The target was the outer membrane lipoprotein carrier protein LolA, from Hyphomicrobiales.

Target sequence: MQGDFVQFGPNGERAEGKFFLARPGRIRFHYLPPARVDIIADGKSVSVKDRKLQTQDIWPLSKTPLRFLLAERINLTSDANVTSVSVEPDLVTVTITEDTTFVQGKLTLIFDSNTRELKQWTVTDAQGLDTSVAIYNVEVGKPTNAKLFEIDYLANVRQNQR

Starting binder sequence: QELDSEIIEDVKFSKDENGDYKVDLNIFHFIRDLGYYSSYFFNYTSSDYDEVLKRYEKQRDLFLKRLEEDYYRLLYGYYPFPLSFFLR

Predicted structure:
Amino acid sequence: MQGDFVQFGPNGERAEGKFFLARPGRIRFHYLPPARVDIIADGKSVSVKDRKLQTQDIWPLSKTPLRFLLAERINLTSDANVTSVSVEPDLVTVTITEDTTFVQGKLTLIFDSNTRELKQWTVTDAQGLDTSVAIYNVEVGKPTNAKLFEIDYLANVRQNQR
Amino acid sequence: QELDSEIIEDVKFSKDENGDYKVDLNIFHFIRDLGYYSSYFFNYTSSDYDEVLKRYEKQRDLFLKRLEEDYYRLLYGYYPFPLSFFLR
Repeated sequence: MQGDFVQFGPNGERAEGKFFLARPGRIRFHYLPPARVDIIADGKSVSVKDRKLQTQDIWPLSKTPLRFLLAERINLTSDANVTSVSVEPDLVTVTITEDTTFVQGKLTLIFDSNTRELKQWTVTDAQGLDTSVAIYNVEVGKPTNAKLFEIDYLANVRQNQR
Repeated sequence: QELDSEIIEDVKFSKDENGDYKVDLNIFHFIRDLGYYSSYFFNYTSSDYDEVLKRYEKQRDLFLKRLEEDYYRLLYGYYPFPLSFFLR
């Protein structure tokens, strides 16, 4: 599954790019200029690589709301993190809450009611600030290069510190 | 209130095959309470050693400043990871 995305931040900041998704657990967001960011989930971890800042931040996938987006299935009746399901003629809206000691937030997923395809999501942070992402031009079944989901963890550091 | 964290600086000064001076800088910031870490990468090459040193010091100081800012974001429970990615 792959396509385009657009992102809107809480202050109206706009970013856009290409996404590539292979459930379970694997996604890449490739941001277009002026952003120089790639976000990669490899099924275990999530990398945020910023080429402007020359940084890479690594999170365990299980500690991020991405785990719900990238899950093969979400059990809407038994998953304790699911706090709301709203069914409308065209849309299904699923609200998922995250309440751990160090990570707090809300993930709102919006699906097309007929196709069951994900259309949009919103992450709400601990301050109540929203960032929304919508996907479009979505292609399903197109072959995807597995290297898209590879994270270069510590290769250059391991060479020098072992 | 604190997070269990560690900063490791890994810096290497060398000469390349052309005789130019080179620096390779990596800074790691581990936050063990979250299973999270940051990696900061920088390299620079010049025939002028003093310029290599100057660029290293400037970039190191910028990385350390960002580390401090990120530490306080995480300490106060801000959700820094953008699924959301409104970032930086």

All structures and outcomes were computed, with a prediction rather than an assay deciding each comparison.

The first variant made two swaps in the starting binder, the initial reference: Asn26→Leu in strand 2 and Leu34→Val in a loop. Asn26 had hydrogen-bonded to target Asn156, and Leu34 had rested against target Trp59 and Phe102. The prediction was that this was probably a better binder. The pose shifted, with Leu26 meeting target Asn156, Val157 and Asn160, and Val34 meeting target Trp59 and Lys63. Binder Ser39 also gained hydrogen bonds to target Asn156. Leucine may have covered that target helix better, although the two effects were not separated here. Both swaps entered the reference.

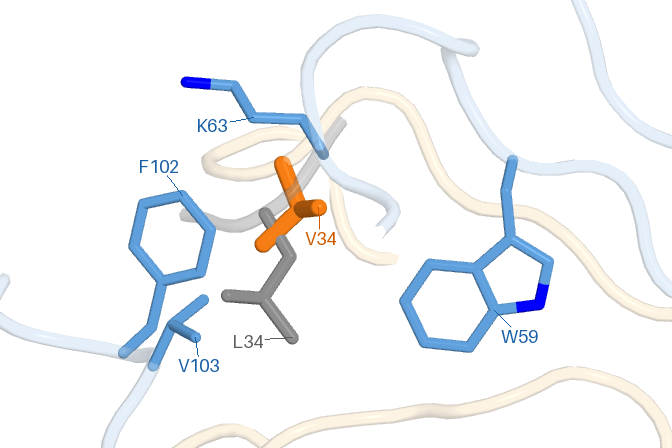
Leu34→Val near target Trp59, Lys63 and Phe102, with the old side chain gray, the new one orange and target residues blue. These views use one predicted model apiece and draw its polar contacts as dashes; only those that persist from model to model count as bonds in the text.

The next variant combined Arg66→Glu in helix 1 with Leu83→Gln in helix 2. Arg66 had formed a salt bridge with target Asp57, and Leu83 had touched target Tyr31. Predicted affinity fell sharply from that of the reference. No reliable pose emerged, and both swaps were dropped. Glutamate may have repelled the aspartate, or glutamine may have suited a nonpolar contact poorly.

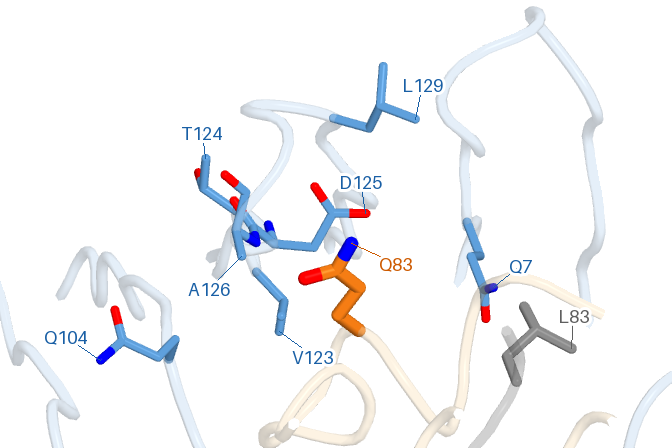
Leu83→Gln, overlaid on the reference pose, with target Gln7, Gln104 and Val123.

Leu74→Ala in helix 1 was paired with Leu87→Arg in helix 2. Leu74 had lain against target Trp59, while Leu87 had only grazed target Gln7 and Glu13. Relative to the reference, the pair made the modelled interaction much weaker and was discarded. The binder could not be placed with confidence. Lost cover for the tryptophan and a bulky new charge were both plausible causes.

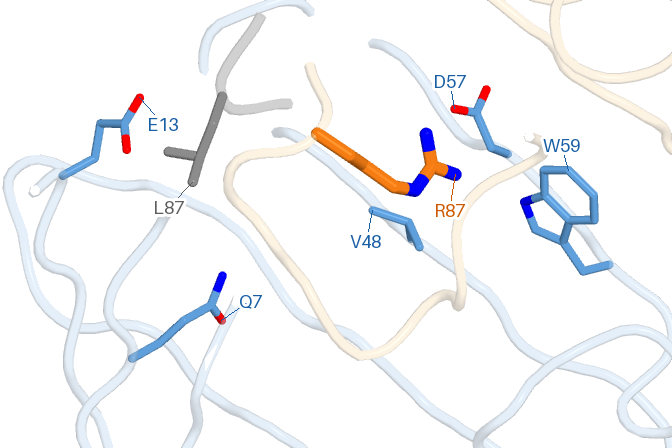
Leu87→Arg, overlaid on the reference pose, with target Gln7, Glu13 and Trp59.

Arg66→Leu changed only the binder's salt-bridge partner for target Asp57. By prediction, this was probably a far worse binder, and arginine stayed. No dependable structure was obtained, but since even an uncharged replacement fared badly, the pairing of opposite charges appeared to matter in itself.

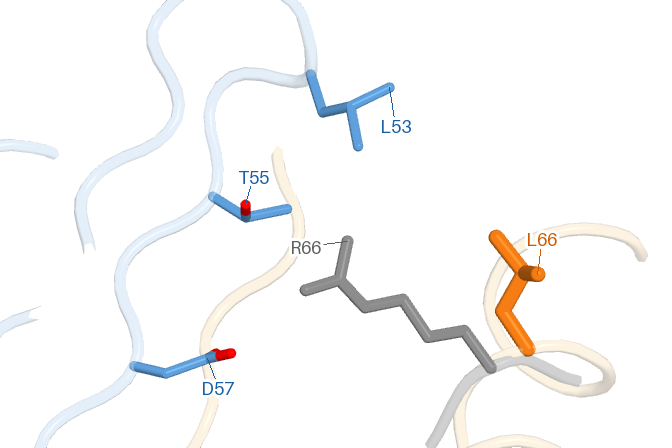
Arg66→Leu, overlaid on the reference pose, with target Leu53, Thr55 and Asp57.

Tyr37→Ile altered strand 3, where the tyrosine had both packed against target Ile58 and shared a backbone hydrogen bond with it. Computed affinity decreased greatly, so the reference was kept. The variant's placement was uncertain. Isoleucine can make the same backbone bond, which suggested that the aromatic side chain mattered, at least in this version of the binder.

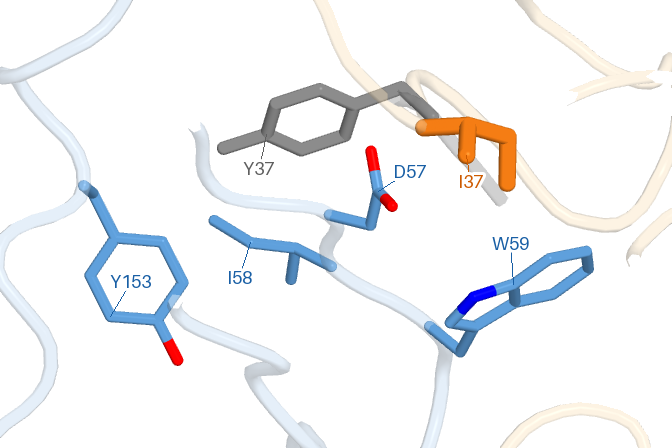
Tyr37→Ile near target Asp57, Ile58, Trp59 and Tyr153.

Its neighbour was changed by Tyr36→Leu, replacing a ring that had lain against target Asp57 and Trp59. The swap made the predicted interaction much weaker than the reference's and was not kept. There was no trustworthy pose to inspect. A branched aliphatic side chain was possibly a poor substitute for a flat ring beside the tryptophan.

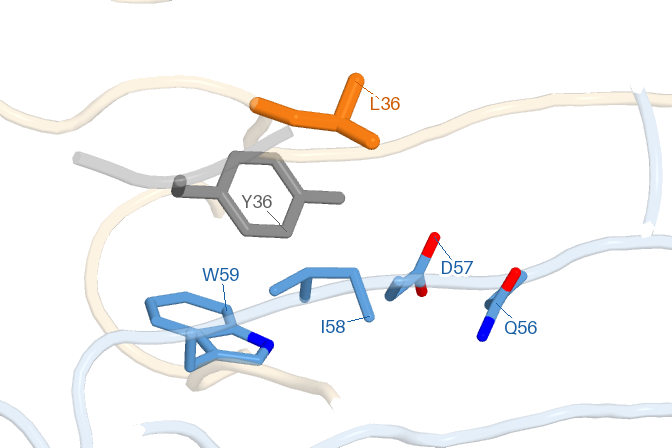
Tyr36→Leu, overlaid on the reference pose, with target Asp57 and Trp59.

Two loop swaps came together, Gly77→Glu and Phe81→Lys. Gly77 had brushed target Phe102 and Gln104, and Phe81 had nestled against target Pro65, Leu66 and Val123. The computation marked this as probably a far worse binder, and neither swap was retained. Its position on the target was unresolved. Lysine would be costly to bury among nonpolar residues, though losing glycine's backbone freedom could also have contributed.

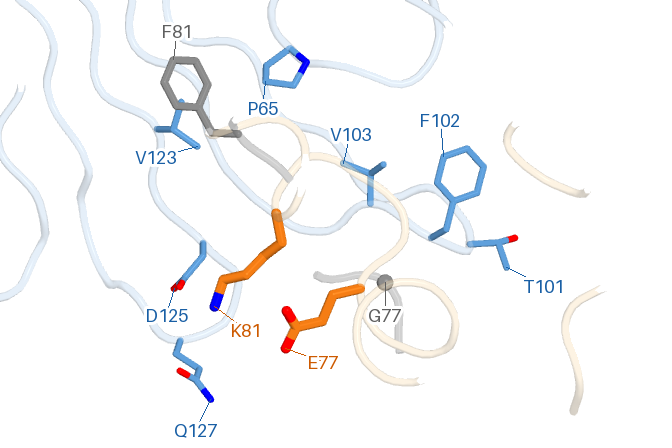
Phe81→Lys and Gly77→Glu, overlaid on the reference pose, with target Pro65, Phe102 and Val123.

Leu26→Asn restored the original strand 2 residue where leucine had contacted target Asn156, Val157 and Asn160. Predicted affinity decreased relative to the reference. Asparagine made only a glancing contact with target Asn156, and binder Tyr78 and Phe86 lost their packing against target Gln127 and Tyr31, respectively. This reversal isolated a contribution from Leu26, probably its broader fit against the target helix, and leucine was kept.

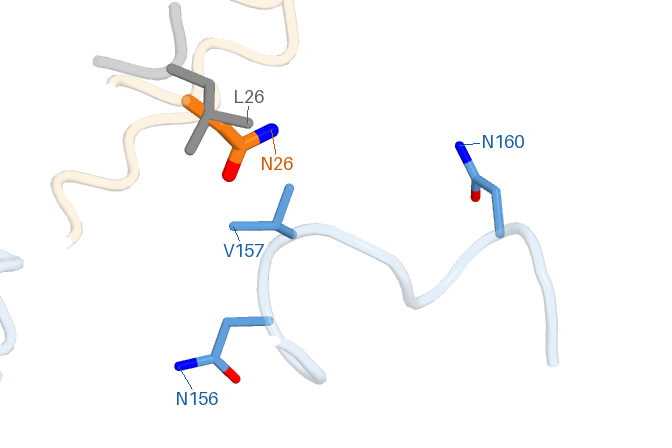
Leu26→Asn near target Asn156, Val157 and Asn160.

Phe63→Met and Leu74→Phe both altered helix 1. Phe63 had lightly touched target Thr55, and Leu74 had leaned on target Trp59. Together they made the modelled interaction far weaker, leaving the reference unchanged. Without a credible pose, the contacts could not explain the loss or assign it to either swap.

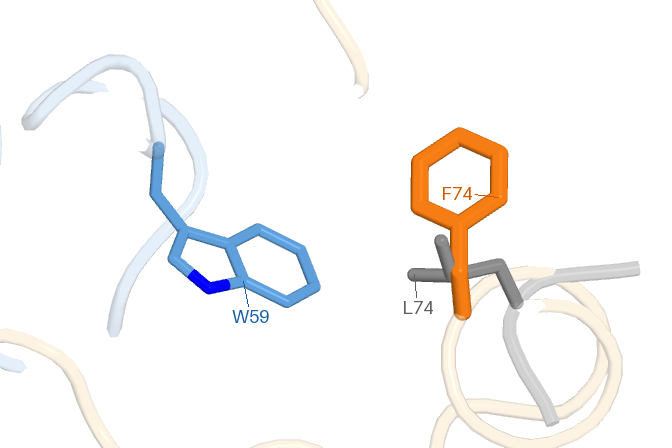
Leu74→Phe, overlaid on the reference pose, with target Trp59.

Tyr36→Asn in strand 3 accompanied the loop swap Tyr78→Arg. Tyr36 had contacted target Asp57 and Trp59, and Tyr78 had contacted target Ala126 and Gln127. The predicted result was probably a worse binder, and it was set aside. Asn36 still touched target Trp59 and hydrogen-bonded to the backbone of target Ile58, while Arg78 stayed against target Gln127. The new bond apparently did not make up for losing one or both rings.

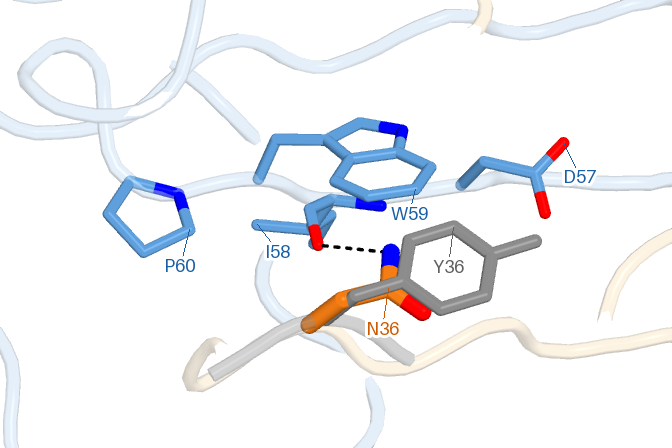
Tyr36→Asn near target Asp57, Ile58 and Trp59.

Further along strand 3, Tyr40→Leu replaced a residue that had rested on target Thr55. Computed affinity increased over that of the reference. Leu40 lay against target Gln54 instead, and binder Ser39 and Phe41 gained hydrogen bonds to target Gln56 and Gln54, respectively, although some contacts with target Asn156 and Gln127 were lost. The smaller side chain may have let the binder and target strands pair more snugly. This variant became the reference.

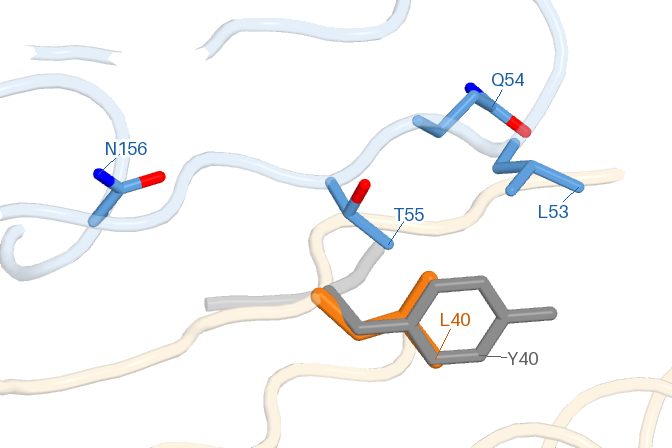
Tyr40→Leu near target Gln54, Thr55 and Asn156.

Ser39→Ile changed the adjacent residue, which had hydrogen-bonded to the backbone of target Gln56 through both its own backbone and its hydroxyl. Relative to the reference, the swap made the predicted interaction weaker. Ile39 kept only the bond between backbones, and a new hydrogen bond from binder Tyr36 to target Asp57 seemingly could not offset the missing hydroxyl. Serine was retained.

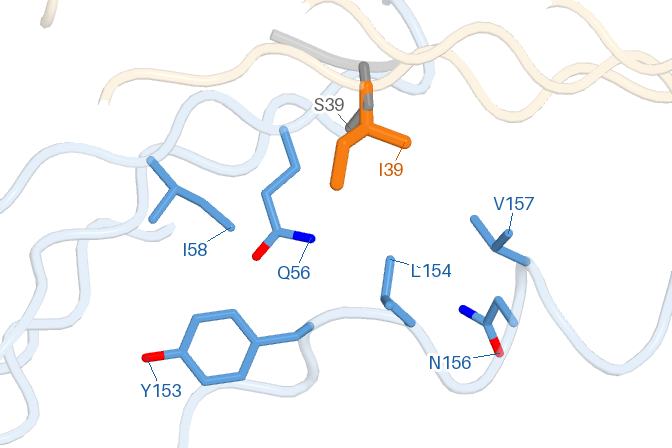
Ser39→Ile near target Gln56, Leu154 and Asn156.

Tyr36→Phe and Leu74→Phe changed two binder residues touching target Trp59, the first of which also touched target Asp57. By prediction, this was probably a neutral change, and the reference stood. Both phenylalanines preserved those contacts, suggesting that the ring at position 36 mattered more than its hydroxyl. Phe74 was tolerated here, so its earlier poor showing may have reflected Phe63→Met or other differences in the surrounding sequence.

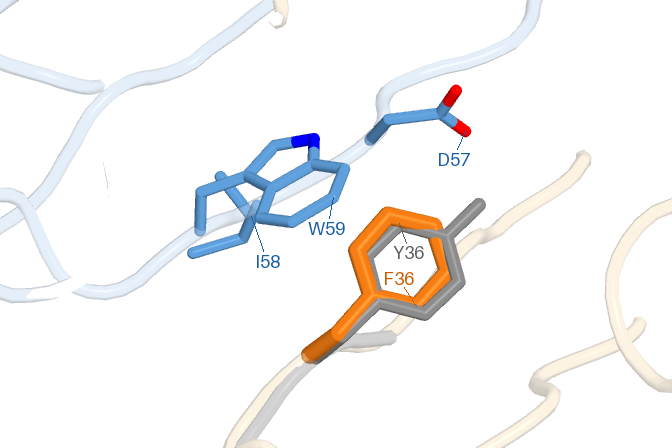
Tyr36→Phe near target Asp57, Ile58 and Trp59.

Phe41→Gly in strand 3 was combined with Leu74→Ile in helix 1. Phe41 had bonded through its backbone to target Gln54 and packed against target Gln159, while Leu74 had contacted target Trp59. Predicted affinity rose above that of the reference. Gly41 preserved the backbone pairing, and Ile74 only skimmed target Trp59 and Phe102. Elsewhere, binder Leu26, Phe86 and Leu87 gained contacts with target Asn156, Tyr31 and Gln7, respectively. Removing bulk may have let the binder settle better, though neither swap could be credited alone. Both were carried forward.

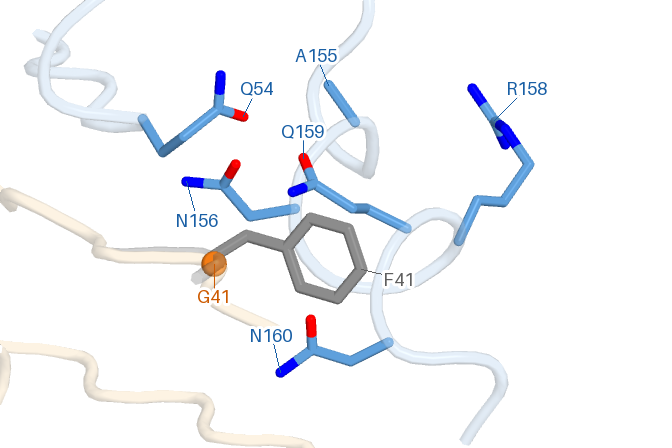
Phe41→Gly near target Gln54, Asn156 and Gln159.

Tyr78→Lys altered a loop residue that now scarcely reached target Ala126 and Gln127. It made the modelled interaction neither stronger nor weaker and was not adopted. Lysine touched the same residues just as lightly, while packing around binder Phe81 rearranged. The position seemed peripheral enough to accept a charge.

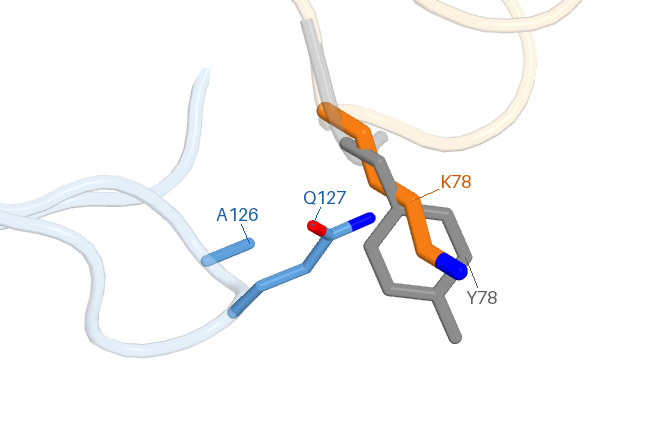
Tyr78→Lys near target Ala126 and Gln127.

Ser39→Ile was then paired with Phe85→Leu in helix 2. In this reference, Ser39 had hydrogen-bonded to target Gln56 and Asn156, and Phe85 had lain against target Trp59. The computation indicated a probably worse binder, and both swaps were dropped. Ile39 kept the backbone pairing and touched target Leu154 but lost the other hydrogen bonds, while Leu85 met target Val37 and Val48. Binder Leu26 and Phe28 also lost their packing against target Val157. The missing serine was again a likely cause, though Leu85 may have contributed.

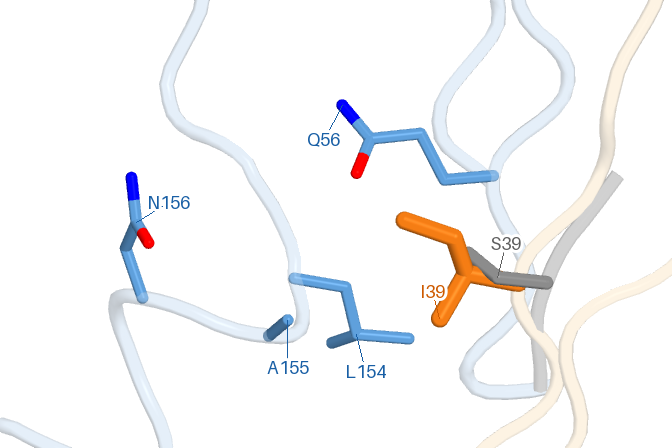
Ser39→Ile near target Gln56, Leu154, Ala155 and Asn156.

Tyr37→Ile was combined with the loop swap Tyr79→Phe. Tyr37 had paired with and packed against target Ile58, and Tyr79 had touched target Trp59. Predicted affinity was maintained at about the level of the reference, which was kept. Ile37 held the backbone bond without the packing, and Phe79 contacted target Trp59 and Val103. The contrast with Tyr37→Ile alone suggested that either Phe79 or the swaps adopted in between had reduced the need for that ring.

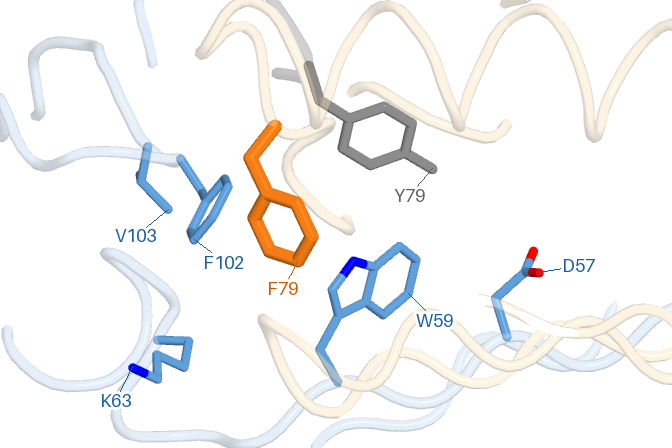
Tyr79→Phe near target Trp59, Phe102 and Val103.

The best design overall carried Asn26→Leu, Leu34→Val, Tyr40→Leu, Phe41→Gly and Leu74→Ile. It was predicted to be a far better binder than the starting design, and its interface was modelled with confidence.

Final binder sequence: QELDSEIIEDVKFSKDENGDYKVDLLIFHFIRDVGYYSSLGFNYTSSDYDEVLKRYEKQRDLFLKRLEEDYYRILYGYYPFPLSFFLR

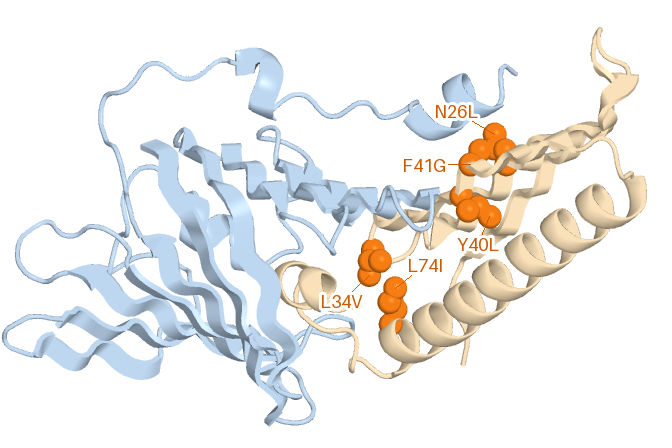
The final complex, with the target pale blue, the binder pale orange and side chains that differ from the start as orange spheres.

Against LolA, the predictions favored a binder whose strand 3 paired with a target strand, joining the backbones of binder positions 37, 39 and 41 to target Ile58, Gln56 and Gln54. Along the binder strand, they preferred an aromatic ring at 36 beside target Trp59, a small hydrogen-bonding serine at 39 and leucine over tyrosine at 40. Position 41 needed no side chain, at least alongside binder Ile74. Beyond the strand, they favored binder Arg66 opposite target Asp57 and nonpolar Leu26 against the target helix at Asn156 and Val157. Binder Phe81, Leu83, Phe85 and Phe86 supplied a hydrophobic surface for target residues including Phe29, Tyr31, Trp59 and Val123, although none of these binder positions was changed alone.

The predictions disfavored removing the binder's positive charge at 66, its hydroxyl at 39 or its ring at 36. They also disfavored the combinations that put polar or charged residues at 81, 83 or 87. Binder position 78 tolerated lysine, whereas isoleucine at 37 and phenylalanine at 74 were risky choices whose predicted outcomes depended on the rest of the sequence.